Q: The target is a gamma carbonic anhydrase family protein from Aquirhabdus: MLYCFEEYCPTTTVDSAETAWEGWVADSAAVIGQVRLGQSVSVWFGAVIRGDNALIEIGDFSNIQENSVLHTDAGITLSIGQYVTVGHQVTLHGCQIGDNSLIGINAVILNHAVIGKNCIIGANALIPERMVIPDNSIVMGSPGKIVKPASEAVEAMIRMSALHYAEHCKRFKTGLRIHTFE

The starting binder is a nanobody, numbered sequentially rather than by an antibody scheme: QVQLQESGGGLVQAGGSLKLSCTASGLTIEYFLMGWFRQIARKKREFVASIEGLSGSTNYLDSVKGRFIISRDDAKNTLYLQMNSLKPEDTAVYYCAASFVGSLPGRPGEYFYWGQGTQVTVSS

Structure prediction before any mutation:
Amino acid sequence: MLYCFEEYCPTTTVDSAETAWEGWVADSAAVIGQVRLGQSVSVWFGAVIRGDNALIEIGDFSNIQENSVLHTDAGITLSIGQYVTVGHQVTLHGCQIGDNSLIGINAVILNHAVIGKNCIIGANALIPERMVIPDNSIVMGSPGKIVKPASEAVEAMIRMSALHYAEHCKRFKTGLRIHTFE
Amino acid sequence: QVQLQESGGGLVQAGGSLKLSCTASGLTIEYFLMGWFRQIARKKREFVASIEGLSGSTNYLDSVKGRFIISRDDAKNTLYLQMNSLKPEDTAVYYCAASFVGSLPGRPGEYFYWGQGTQVTVSS
Repeated sequence: MLYCFEEYCPTTTVDSAETAWEGWVADSAAVIGQVRLGQSVSVWFGAVIRGDNALIEIGDFSNIQENSVLHTDAGITLSIGQYVTVGHQVTLHGCQIGDNSLIGINAVILNHAVIGKNCIIGANALIPERMVIPDNSIVMGSPGKIVKPASEAVEAMIRMSALHYAEHCKRFKTGLRIHTFE
Repeated sequence: QVQLQESGGGLVQAGGSLKLSCTASGLTIEYFLMGWFRQIARKKREFVASIEGLSGSTNYLDSVKGRFIISRDDAKNTLYLQMNSLKPEDTAVYYCAASFVGSLPGRPGEYFYWGQGTQVTVSS
């Protein structure tokens, strides 16, 4: 569901009458207020994106998977680049995530943290406030530590993930229907 | 285009061993979540084992733990399943599967690339 809050409604980055927004927001997801969705962004079941304090922006071909929570504080833009995969049950709070990065299941990234381009944040990792992860980093643990550089093969894998979800959501957009047991 | 090709299936007596292989092209298994699943006729695919590309962490179905060993050879881009102490209930079609890192290892719906399967038959 897309929700306006006060004067703010979710928007897309597609501003041409000739180009349709090709993304998808699951009915059970909540996208609220000052949220800007890029082209081909998908928001999956139970995800909450609450733009009530500041802007939340999500770049093209990014996916926000099931039960993930995106929120921020006043004065702090939460930004997600292009081709980003946000895994299940991730908490993003007031952070910046560079292009072509993957955030593993149940990871937590806190205010003013900066994740560079082509990074992997491992499952269940904690990125504390203000921590800066350089481009091409693989991070694991709680608190997060850089364990090795991300190679071109890692970059390609993350791109495959982003493109997969951008295509996969089209099947849900047209093939999903309510079922009732008698 | 991603392709996963299983080999090494066959007929074996109870208590015997088999080693399955899965050769990948179009992806680098070192950076993926790799899994083995099995399917008994007309039943759901069952998780068998997984290896996480980055951490090397392994997971096993409880009933195969201690008998089956998942491994990989990154230079050959090949995943293995060493199956020891085989039982008749291990009879199934075995599938190699791949997903992106950060996915849930035991869920077949989390895997987006699949092989064609190889038959393992364990005679009593």

Where do they meet?

A: The binder's CDR1 and CDR3 loops lie against a largely nonpolar helical stretch of the target, including A153, M157, M160 and H164. CDR2 meets target I138 and M140 on a strand, and CDR3 also reaches target loop residues H88, L102 and I105. All structures and binding outcomes here are computed estimates, not measurements.

Q: Is the candidate with G102→L and S103→T in CDR3 a stronger or weaker binder than the start?

A: Neither, it is predicted to be about on par, so the start remains the running best. The new leucine packs against target T85, G87 and L102 through G104, while the threonine, like serine, only grazes target I105. Binder V101 and L104 lose packing, which may cancel the gain.

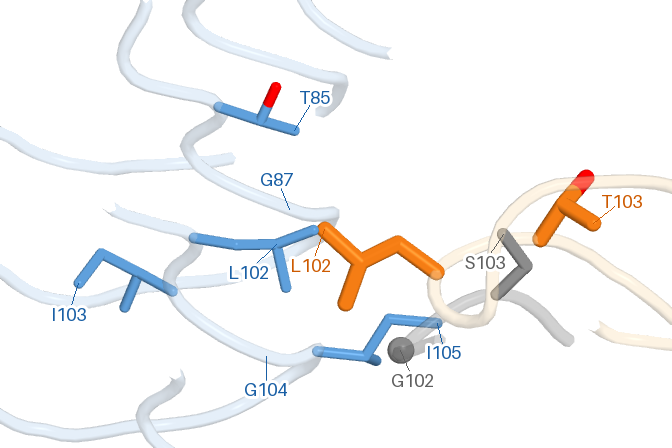
G102→L and S103→T near target T85, L102 and I105, with old side chains gray, new ones orange and target residues blue. Here and below, any dashes link polar atoms that lie close in one sampled model; the discussion ignores those that don't recur across predictions.

Q: Should F100→W with Y113→D in CDR3 be considered a downgrade?

A: Yes, a large predicted downgrade. Binder F100 lies against target M157, M160, S161 and H164, and binder Y113 against M160. The candidate cannot be placed reliably, so extra bulk and a charge beside methionine are only possible causes.

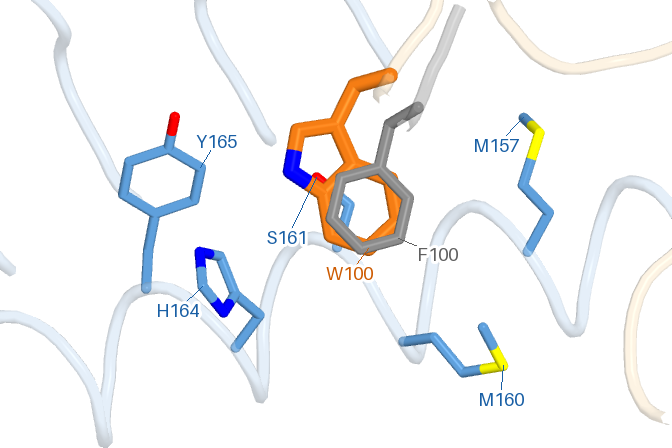
F100→W beside target M157, M160 and H164.

Q: Do E110→Q and F112→T in CDR3 improve complementarity?

A: No, modelled binding is essentially unchanged, and neither is kept. Glutamine preserves the hydrogen bond to target H88, and threonine still meets target H164, suggesting that neither the charge nor the ring is essential.

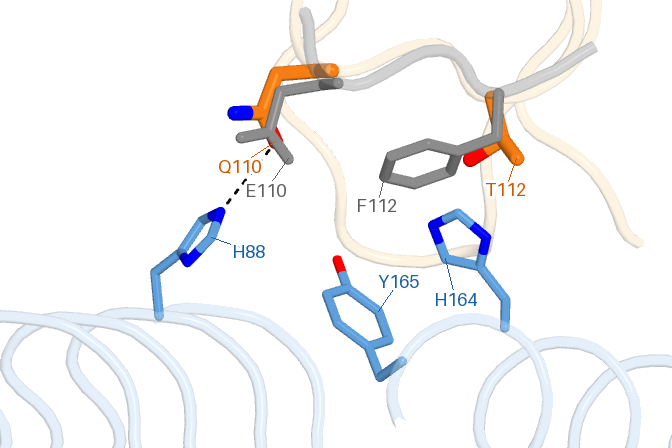
E110→Q and F112→T with target H88, H164 and Y165.

Q: Is binding stronger or weaker with G26→R in CDR1 and V101→I in CDR3?

A: Neither, by prediction, so the start stays. Arginine finds no lasting partner where glycine brushed target M160. Isoleucine keeps target M157 and trades target L102 for I120, while binder E110 loses its hydrogen bond.

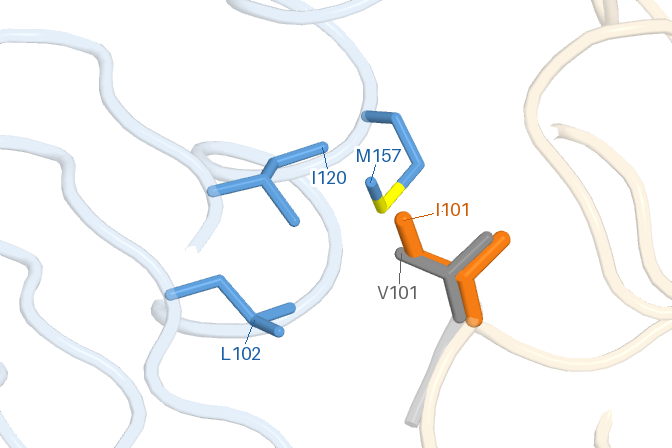
V101→I among target L102, I120 and M157.

Q: Would Y31→V in CDR1 with F112→H count as a downgrade?

A: No, a predicted upgrade, and both carry forward. Valine gives up tyrosine's hydrogen bond to target S151 but keeps A153 and V154 and adds M157, plausibly a closer fit to this nonpolar patch. Histidine retains the packing against target H164 and adds a hydrogen bond to it, which phenylalanine's ring cannot make. Either swap could be responsible.

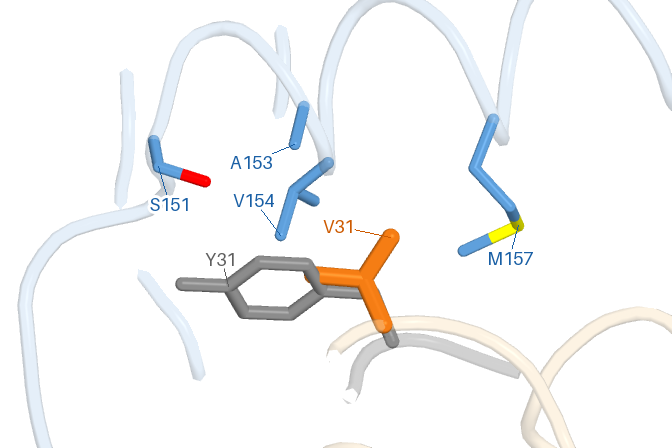
Y31→V beside target S151, A153, V154 and M157.

Q: Do V101→L and G102→A improve the fit?

A: Yes, computed binding improves, making this the running best. Alanine's methyl group rests on target L102, where glycine only skimmed target I105. Leucine keeps valine's contact with target M157 but drops I120. Filling a small gap may help, though the swaps are not separated.

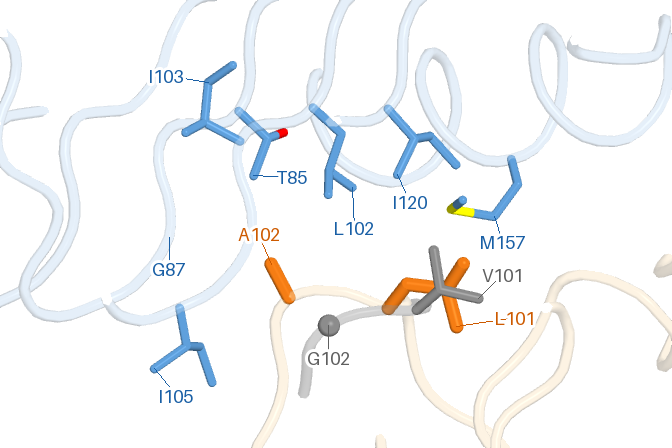
V101→L and G102→A near target L102, I105, I120 and M157.

Q: Is the A102→P, L104→V candidate stronger or weaker than the running best?

A: Weaker, in the prediction. Proline adds target I105 to alanine's contact with target L102, but the shorter valine loses leucine's hold on I105. Binder E110 and H112 also lose hydrogen bonds, perhaps because the loop shifts.

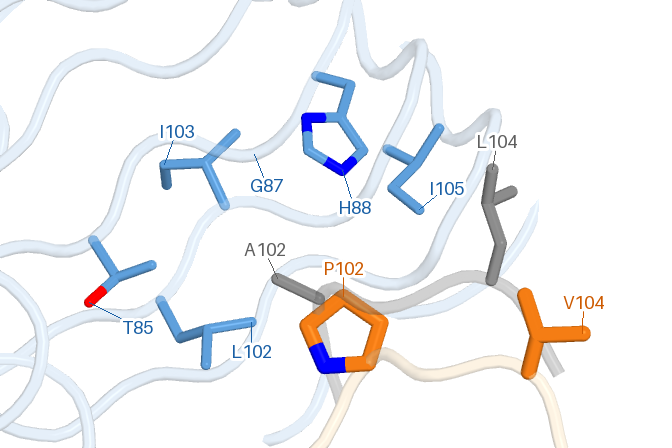
A102→P and L104→V near target H88, L102 and I105.

Q: Is S57→R in CDR2 with S103→G a step down?

A: No, a modelled step up, and both are kept. Direct contacts hardly explain it: position 57 has no stable partner either way, and position 103 merely grazes target A123 instead of I105. Glycine's flexibility may let CDR3 resettle. Binder L101 moves from target M157 to L102 and I105, binder A102 loses its packing, and binder H112 switches its hydrogen bond to target Y165.

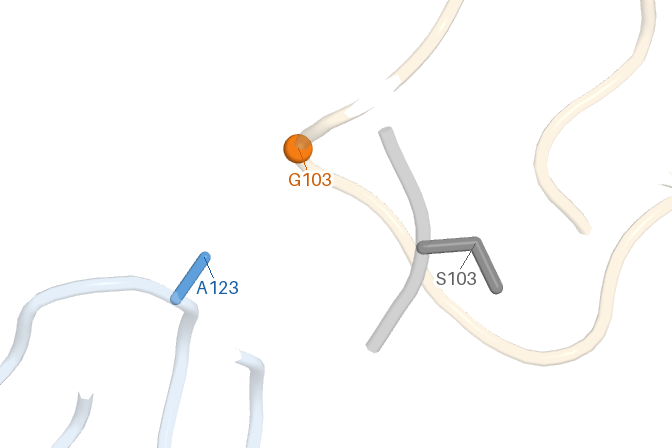
S103→G near target A123, with the old binder laid onto the new pose.

Q: Do S55→W in CDR2 and G103→Y make the surfaces more complementary?

A: No, predicted binding worsens. Light touches become real packing, tryptophan against target I138 and M140 and tyrosine against target I105. However, binder L101 and L104 lose I105, and binder E110 loses its hydrogen bond, so the rings may displace more useful contacts.

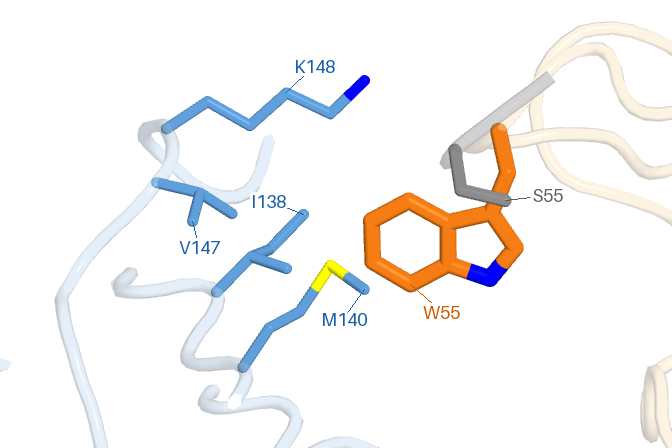
S55→W beside target I138, M140, V147 and K148.

Q: Do L54→V in CDR2 and A102→G give a stronger or weaker binder?

A: A weaker one is expected. Valine keeps target I138 and the backbone hydrogen bond to K148, and adds packing there. Glycine only brushes target I105, while binder L101 slips back to target M157 and binder H112 loses its bond to target Y165. Alanine may help hold CDR3 in place.

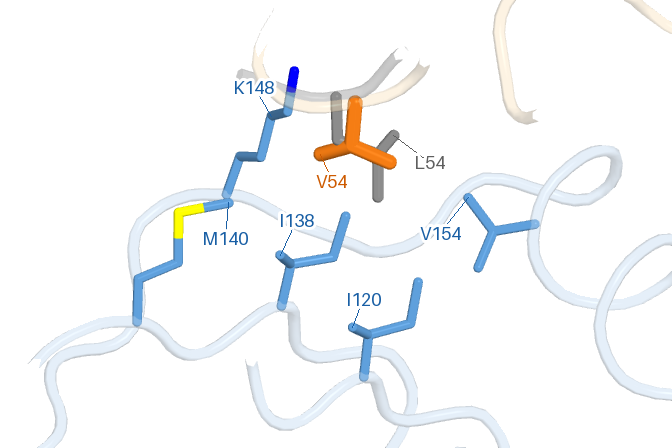
L54→V near target I138, M140 and K148.

Q: Should T28→N in CDR1 with F100→R be called a downgrade?

A: Yes, a severe one by prediction, with no trustworthy pose to inspect. In the running best, threonine sits on target A153 and phenylalanine spans the helix from M157 to H164. Charged arginine probably suits that methionine-rich surface poorly, though asparagine may contribute.

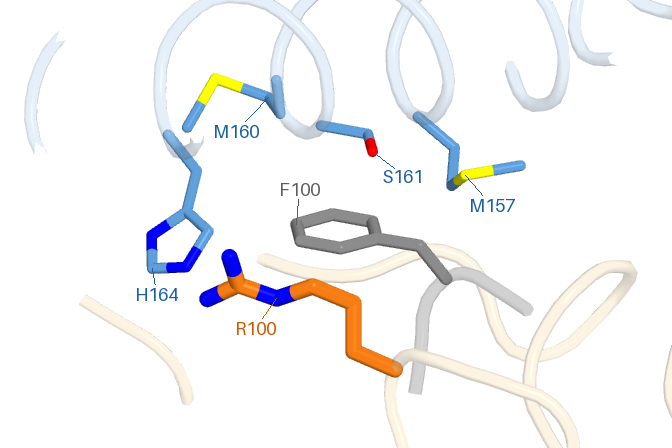
F100→R with target M157, M160, S161 and H164.

Q: Does complementarity improve with F100→L and E110→S?

A: No, computed binding worsens sharply. Leucine keeps three of phenylalanine's partners but misses target M157, and serine loses glutamate's hydrogen bond and packing with target H88. Both may simply be too short. Binder L101 also loses its packing.

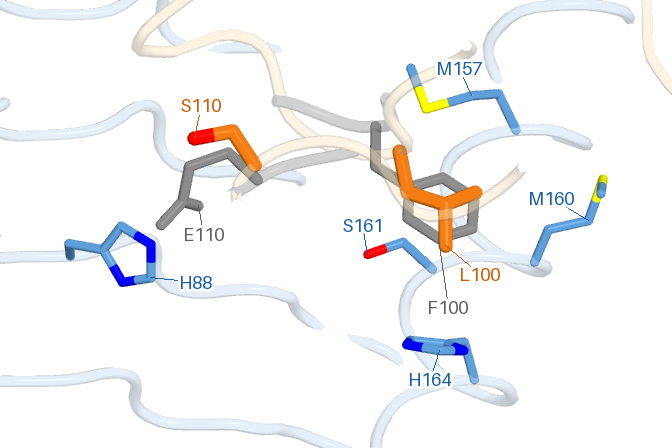
F100→L and E110→S near target H88, M157, M160 and H164.

Q: Is the candidate with L101→H and Y113→S stronger or weaker?

A: Far weaker, as modelled, and its placement is too uncertain to read contacts from. The swaps remove a leucine lying against target L102 and I105 and a ring lying against target M160. More polar replacements plausibly match these greasy partners less well.

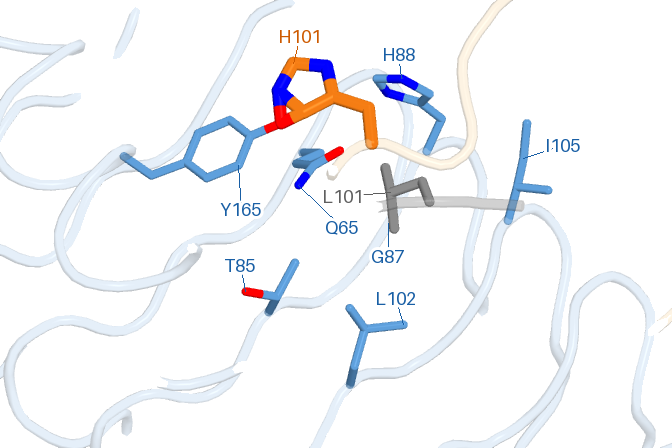
L101→H among target H88, L102, I105 and Y165.

Q: Are S55→D and G103→D a downgrade?

A: Yes, a predicted downgrade. Binder D55 loses serine's faint contact with target M140, and binder D103 only skims target H88 and I105 in place of A123. Binder E110 and H112 lose their hydrogen bonds. Unpaired charges near nonpolar surface may be costly.

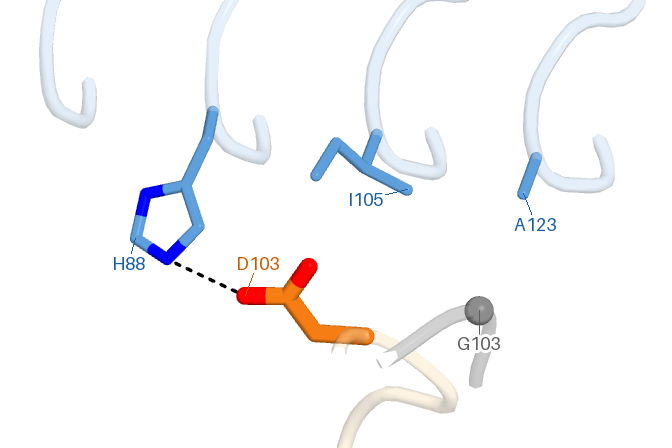
G103→D near target H88, I105 and A123.

Q: Do L27→V and T28→A in CDR1 improve the fit?

A: No, expected binding falls steeply. The smaller side chains lose leucine's light touch on target M160 and threonine's packing on target A153. Binder F32 also leaves M160 and binder L54 loses its backbone hydrogen bond, suggesting a wider shift.

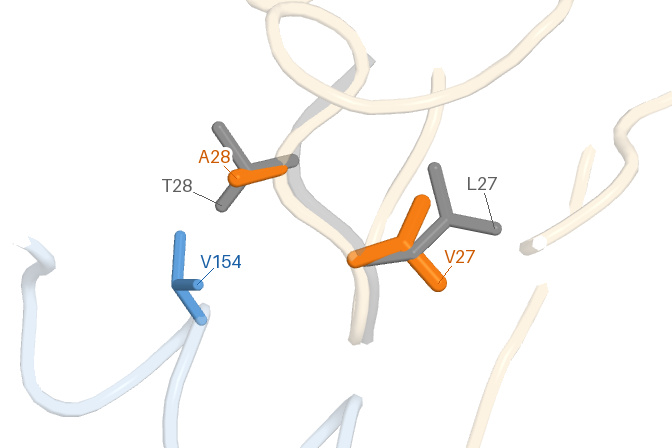
L27→V and T28→A near target V154, with the old binder laid onto the new pose.

Q: Is binding stronger or weaker with S55→M and Y113→W?

A: Weaker, the prediction says. Methionine, like serine, only grazes the target around M140, and tryptophan covers target M160 as tyrosine does. The added bulk seems to buy little, while binder L101 trades target L102 and I105 for M157 and binder H112 loses its hydrogen bond.

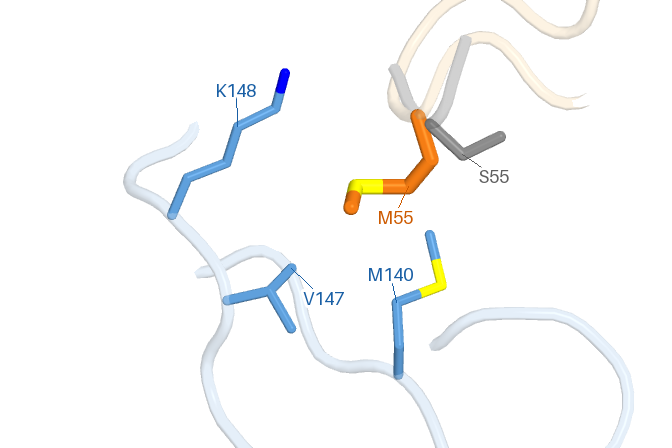
S55→M beside target M140, V147 and K148.

Q: Would V31→Y with L54→M be a downgrade?

A: Yes, a large computed downgrade. Tyrosine regains the hydrogen bond to target S151 but loses M157. Methionine packs against target I138 and K148 without leucine's backbone hydrogen bond. This fits the earlier hint that valine suits position 31, without isolating it.

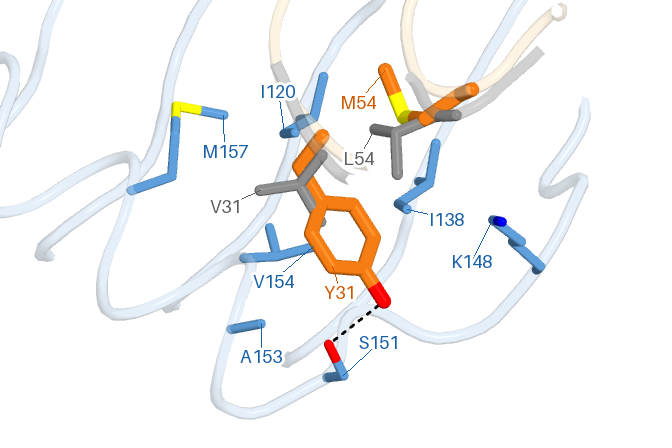
V31→Y and L54→M near target I138, K148, S151 and M157.

Q: Do F32→V in CDR1 and L101→I improve complementarity?

A: No, predicted binding becomes much worse. Phenylalanine covers target M157 and M160, whereas valine scarcely reaches M157. Isoleucine replaces leucine's packing against target L102 and I105 with glancing contacts, and binder Y113 loses target M160. Both nonpolar patches appear less well covered.

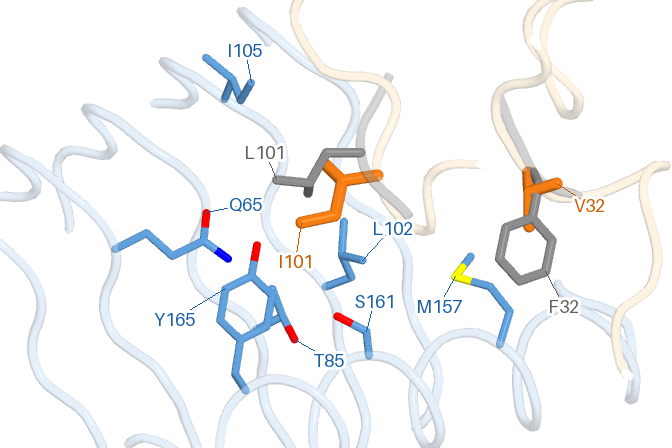
F32→V and L101→I near target L102, I105, M157 and Y165.

Q: Which design comes out best overall?

A: The one carrying Y31→V, S57→R, V101→L, G102→A, S103→G and F112→H. It is predicted to bind far better than the start, with moderate confidence in the interface.

Its sequence is: QVQLQESGGGLVQAGGSLKLSCTASGLTIEVFLMGWFRQIARKKREFVASIEGLSGRTNYLDSVKGRFIISRDDAKNTLYLQMNSLKPEDTAVYYCAASFLAGLPGRPGEYHYWGQGTQVTVSS

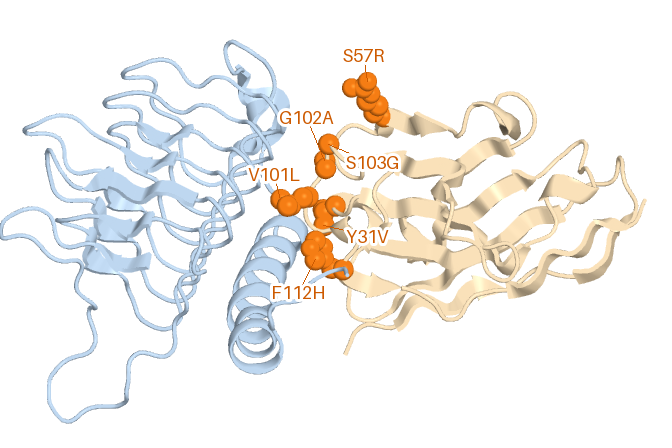
The whole final complex, target pale blue and binder pale orange, with side chains that differ from the start as orange spheres.

Q: What does this target want from a binder?

A: The predictions favor nonpolar cover for the target helix: aromatic binder F32, F100 and Y113 over its methionines, with compact T28 and V31 near target A153. They also favor binder leucines at 101 and 104 against target I105, and at 54 against target I138. Hydrogen-bonding side chains at binder 110 and 112 suit target H88 and Y165, and small alanine and glycine suit binder 102 and 103.

Because the swaps come in pairs, each preference is an inference. The predictions argue against replacing binder F100, shrinking positions 28, 32 or 104, and putting bulky rings or negative charges at 55 and 103. Extra packing at one position tends not to help when established CDR3 contacts are lost elsewhere.